# A minibinder for the WYL domain of CapW

The target is the WYL domain of CapW, a DNA-binding transcriptional repressor from Pseudomonas aeruginosa.

Target sequence: GRRLNADIVGVILRAIRETGFIEVFYQSLTDPEGGERMLSPHALVHDGNRWHVRAYCHKRKAFRDFSLTRIKCCKYVGQDR

Starting binder sequence: QRFYETKVRIAEAVEKLWPGIEVLEVEILSASKKGTTFIVRIKFRDPNGNIRERHAIAVRNEKDGSVEIVAVHHGYNAGSKISLRPEDLLQ

Every structure and binding outcome here is predicted; none has been measured.

## The third strand and its surroundings

The first trial is I57F, on the binder's third strand, where isoleucine touches target V9. The short version: likely better binding. The phenylalanine keeps V9 and also reaches target L4, L44 and W51, probably covering more of this hydrophobic patch. This becomes the working design.

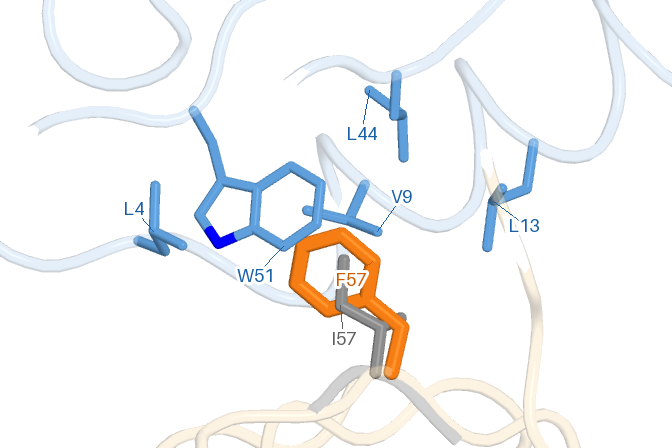
I57F beside target L4, V9, L13, L44 and W51, with the old side chain gray, the new one orange and target residues blue. Throughout, dashed lines are the polar contacts of just the one model drawn; only those that persist from model to model count as bonds in the text.

E15Q removes a charge from the binder's first helix, at a position with no lasting target contact. The predicted effect on binding is neutral. Glutamine finds no partner either, which presumably explains the indifference, and E15 stays.

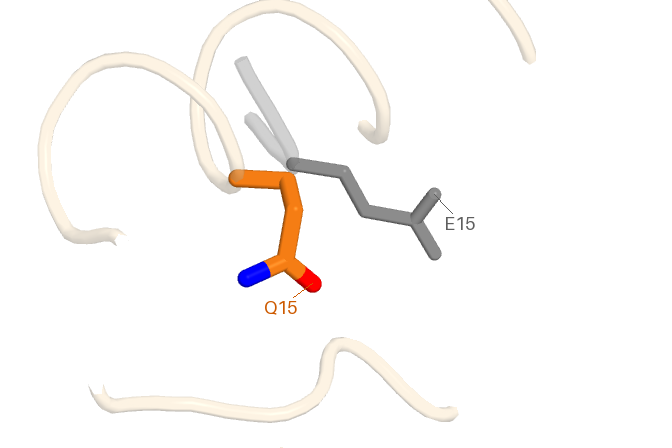
E15Q, with no target residue near enough to draw.

Next comes R52H/F57I/H73Q. In the working design, F57 lies against target L4, V9, L44 and W51, while neither R52 on the same strand nor H73 in a loop holds a steady contact. This variant is predicted to engage the target more strongly, and all three changes are carried forward.

The binder repositions. Its I57 now meets target V9, L44 and W51, its Q73 rests on target H46, and its H52 remains free. Binder L29 and S30 settle against target L4, with the serine gaining a hydrogen bond to that residue's backbone. The new seating may explain the gain, but no single change can be credited, and it does not follow that isoleucine beats phenylalanine.

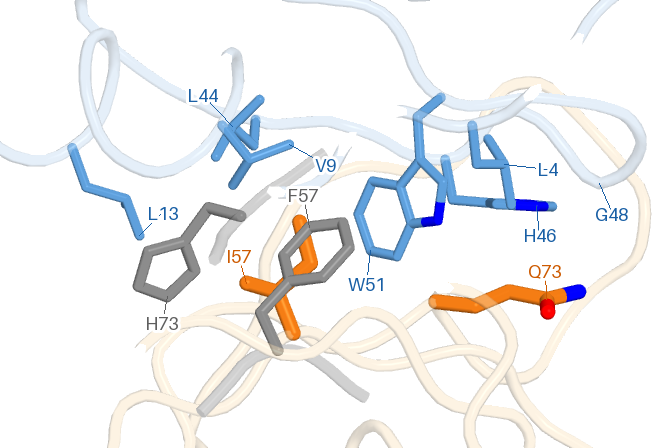
F57I and H73Q with target L4, V9, L13, L44, H46, G48 and W51.

## The loops and the adjoining strands

S80L replaces a binder loop serine that only grazes target H46. In short, binding is likely unchanged. The leucine makes no persistent contact. Others appear, including a hydrogen bond from binder H55 to target H46, but bring no evident benefit, so S80 stays.

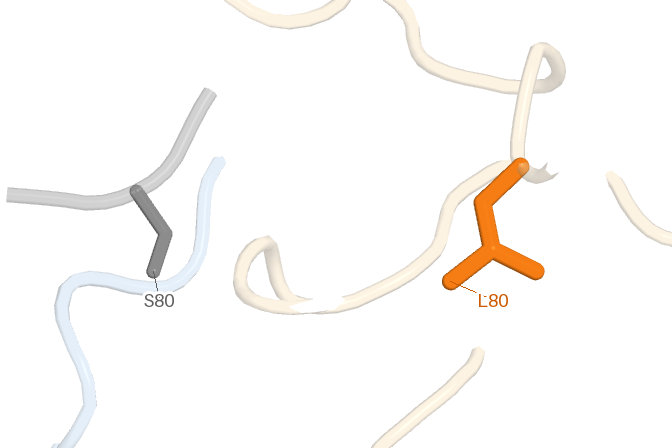
S80L, with the old binder overlaid on the new pose and no target residue in drawing range.

S30E/Q73F/S80D alters three binder positions. S30, on the first strand, touches target L4 and hydrogen-bonds to the backbone of L4 and A6; binder Q73 leans on target H46, which S80 brushes. The computed effect is unfavorable for binding, and the set is dropped.

In a shifted pose, binder E30 forms a salt bridge with target R3, F73 meets target L4 and W51, and D80 makes a backbone-to-backbone hydrogen bond with target H46. Losing the serine's hydrogen bonds may outweigh all this, though the changes cannot be separated.

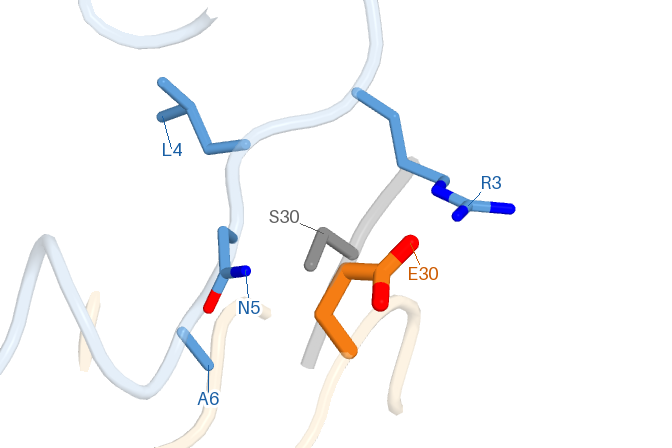
S30E with target R3, L4, N5 and A6.

I57S puts a small polar side chain where the binder's isoleucine contacts target V9, L44 and W51. The variant is predicted to bind far less strongly than the working design. No reliable pose emerges, so there are no contacts to read, but a hydroxyl is plausibly a poor substitute for hydrocarbon against this patch.

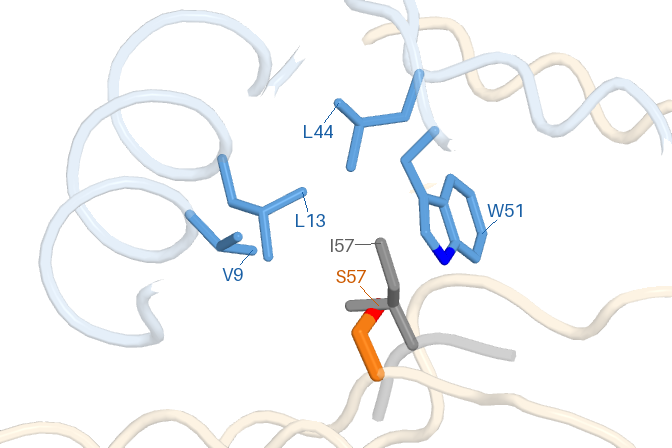
I57S with target V9, L13, L44 and W51.

S32Y/A56Y/I82L changes two binder loops and the third strand. S32 sits against target A6 and D7, A56 skims target W51, and I82 touches target V45. The short version is likely much worse binding, and the working design stands. The binder cannot be placed with confidence. Either tyrosine might crowd a space suited to a small residue, but nothing isolates the cause.

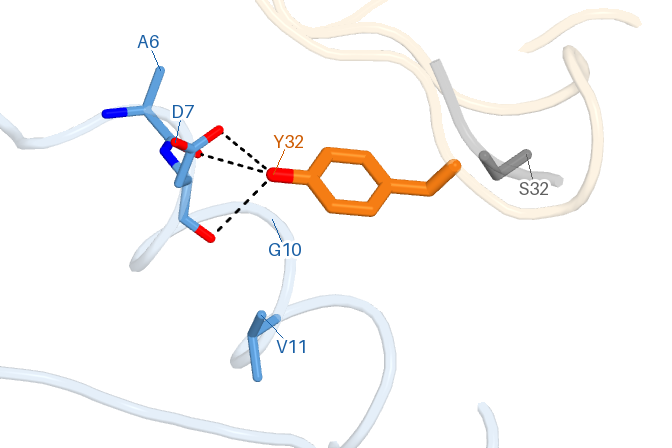
S32Y with target A6, D7, G10 and V11, the old binder overlaid on the new pose.

## The face of the sheet

T37V swaps a hydroxyl for a methyl on the binder's second strand, where threonine contacts target A6, V9 and G10. The predicted effect is slightly favorable for binding, and V37 joins the working design. The pose adjusts, with valine keeping target A6 and V9 but leaving G10. A nonpolar side chain of similar shape probably suits this nonpolar helix surface a little better.

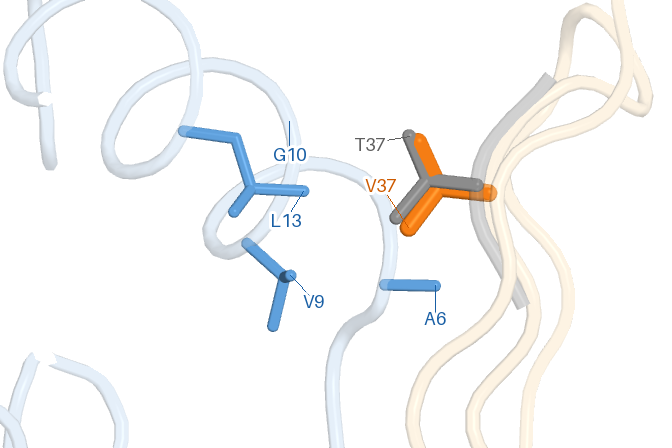
T37V with target A6, V9, G10 and L13.

Along the same strand, I39W enlarges a residue nestled among target L4, A6, V9 and W51. This variant is expected to engage the target much less strongly than the working design. The tryptophan lies against target R2, R3 and L4 instead, and the binder moves, its L29 and S30 losing their packing against L4. The ring seems too large for the original space, and I39 stays.

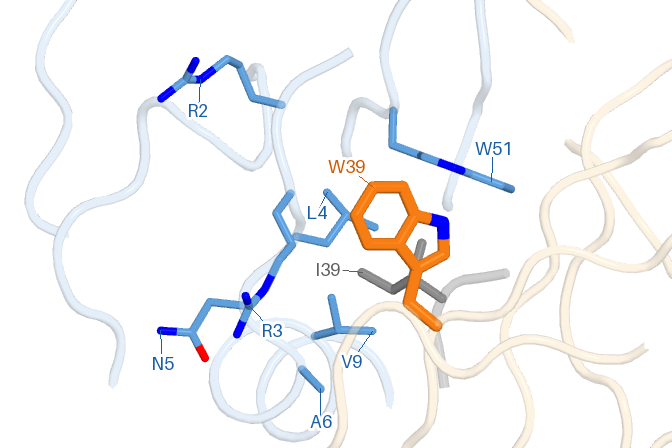
I39W with target R2, R3, L4, N5, A6, V9 and W51.

I57A trims the third-strand side chain that spans target V9, L44 and W51. Put briefly, binding is likely far worse, and the change is dropped. The pose shifts, and alanine scarcely reaches target L44 and W51. Together with the serine and phenylalanine results, this suggests that the position needs bulk as well as hydrophobicity.

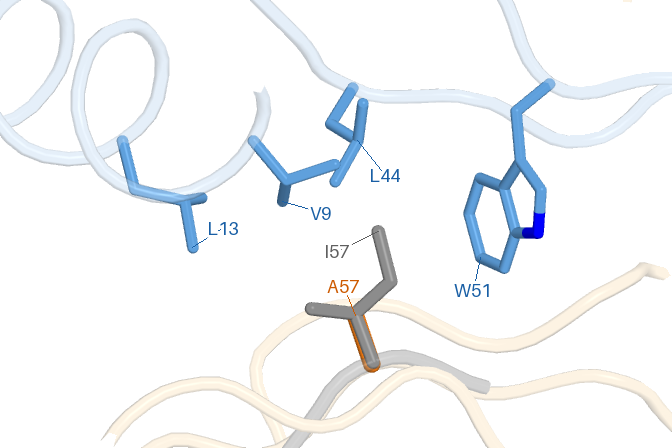
I57A with target V9, L13, L44 and W51.

## The first strand and the periphery

Y76M replaces a binder loop tyrosine in glancing contact with target L44. The modelled effect on binding is neutral, so Y76 remains. Methionine has no steady partner. Binder L84 picks up target L13, I16 and L44, and the contacts do not explain why that brings no gain.

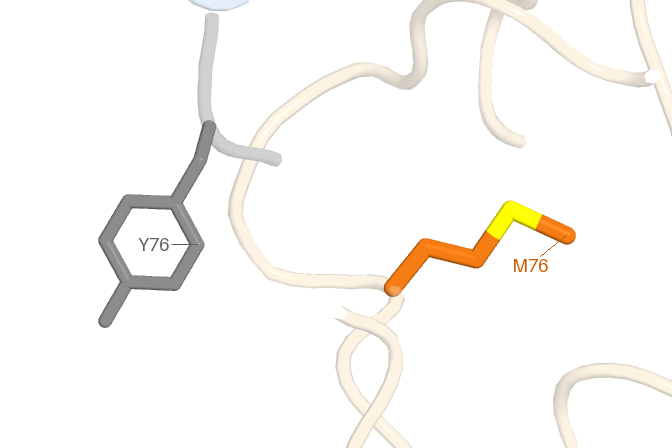
Y76M, with the old binder superposed on the new pose and no target residue close enough to show.

S30F replaces the binder serine that touches target L4 and hydrogen-bonds to the backbone of L4 and A6. The variant is predicted to hold the target far less strongly than the working design, and is set aside. Phenylalanine rests on target R2 and L4 in an altered pose, while binder L29, V37 and I39 lose target L4, A6 and V9, respectively. The ring cannot replace the hydroxyl's hydrogen bonds, and its bulk probably unseats the neighboring sheet.

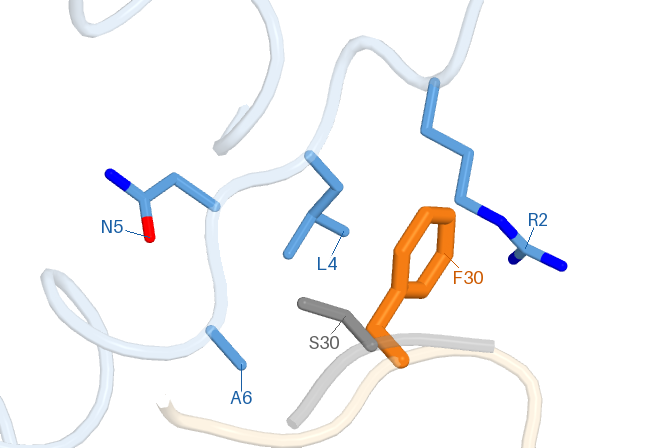
S30F with target R2, L4, N5 and A6.

A13S/S30N/Q73H changes that same serine, along with binder A13, a helix residue with no steady target contact, and Q73, which touches target H46. In brief, binding is likely worse, and none is kept.

Binder S13 stays free and H73 still meets target H46. Binder N30 touches target R3 and keeps the hydrogen bond to the L4 backbone, but not to A6. Binder L29, V37 and I39 lose the same contacts as with S30F, making position 30 the leading suspect, although it is not isolated here.

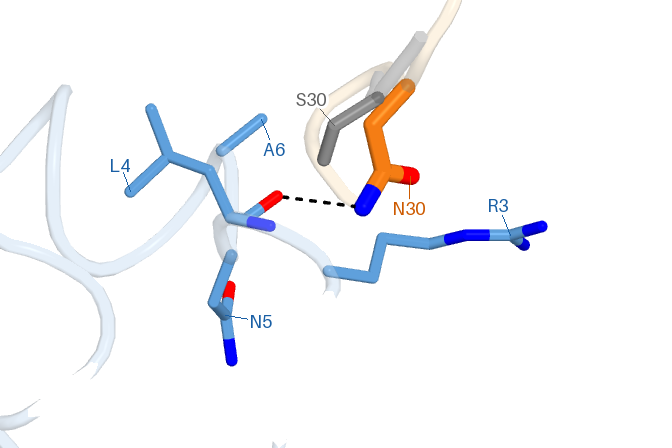
S30N with target R3, L4, N5 and A6.

H52R restores the binder's original arginine at a third-strand position with no lasting target contact. The predicted effect on binding is neutral, and H52 stays. Arginine also remains free, and new contacts from binder Y76 to target D47 and G48 make no evident difference. This suggests that R52H contributed little to the earlier triple change.

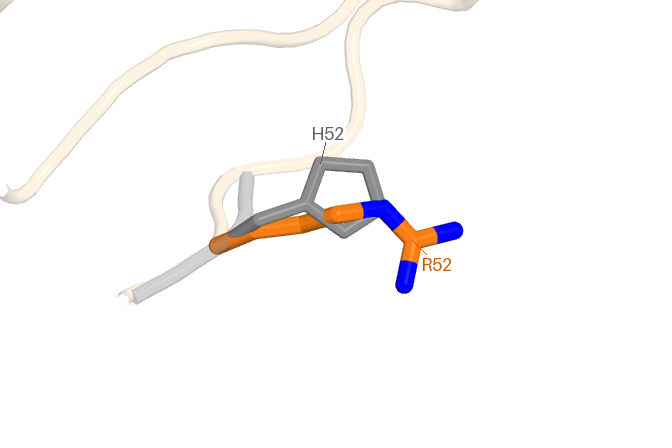
H52R, with no target residue near enough to appear.

## What the target wants

The best design carries T37V/R52H/H73Q. It is predicted to bind far better than the starting binder, with a confidently modelled interface.

Final binder sequence: QRFYETKVRIAEAVEKLWPGIEVLEVEILSASKKGTVFIVRIKFRDPNGNIHERHAIAVRNEKDGSVEIVAVQHGYNAGSKISLRPEDLLQ

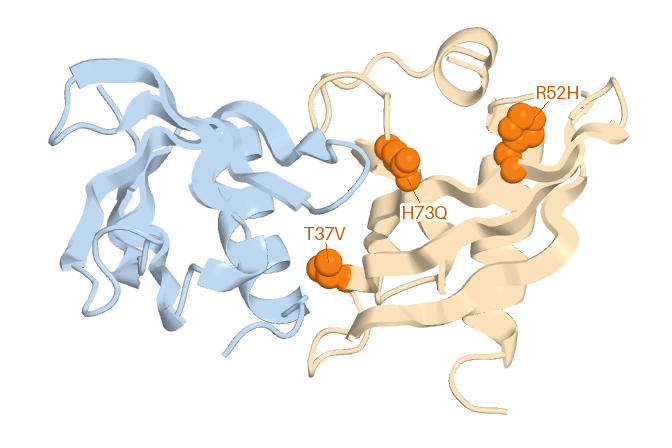
The final complex, with the target pale blue, the binder pale orange and side chains that differ from the start as orange spheres.

The predictions favor a closely fitted hydrophobic sheet over target L4, A6, V9, L44 and W51. On the binder, that means a substantial nonpolar residue at 57, isoleucine or phenylalanine, with isoleucine at 39 and, by a slight margin, valine at 37. At 30 they favor serine, which is small and can hydrogen-bond to the target backbone at both L4 and A6.

Around this core, binder S32 and K33 meet target D7, V70 meets target L13, A71 meets target W51, and H55 and Q73 meet target H46, though no trial isolates their preferences. The predictions argue against shrinking 57, putting tryptophan at 39 or enlarging 30, and show no gain from the single changes tried at binder positions 15, 52, 76 and 80.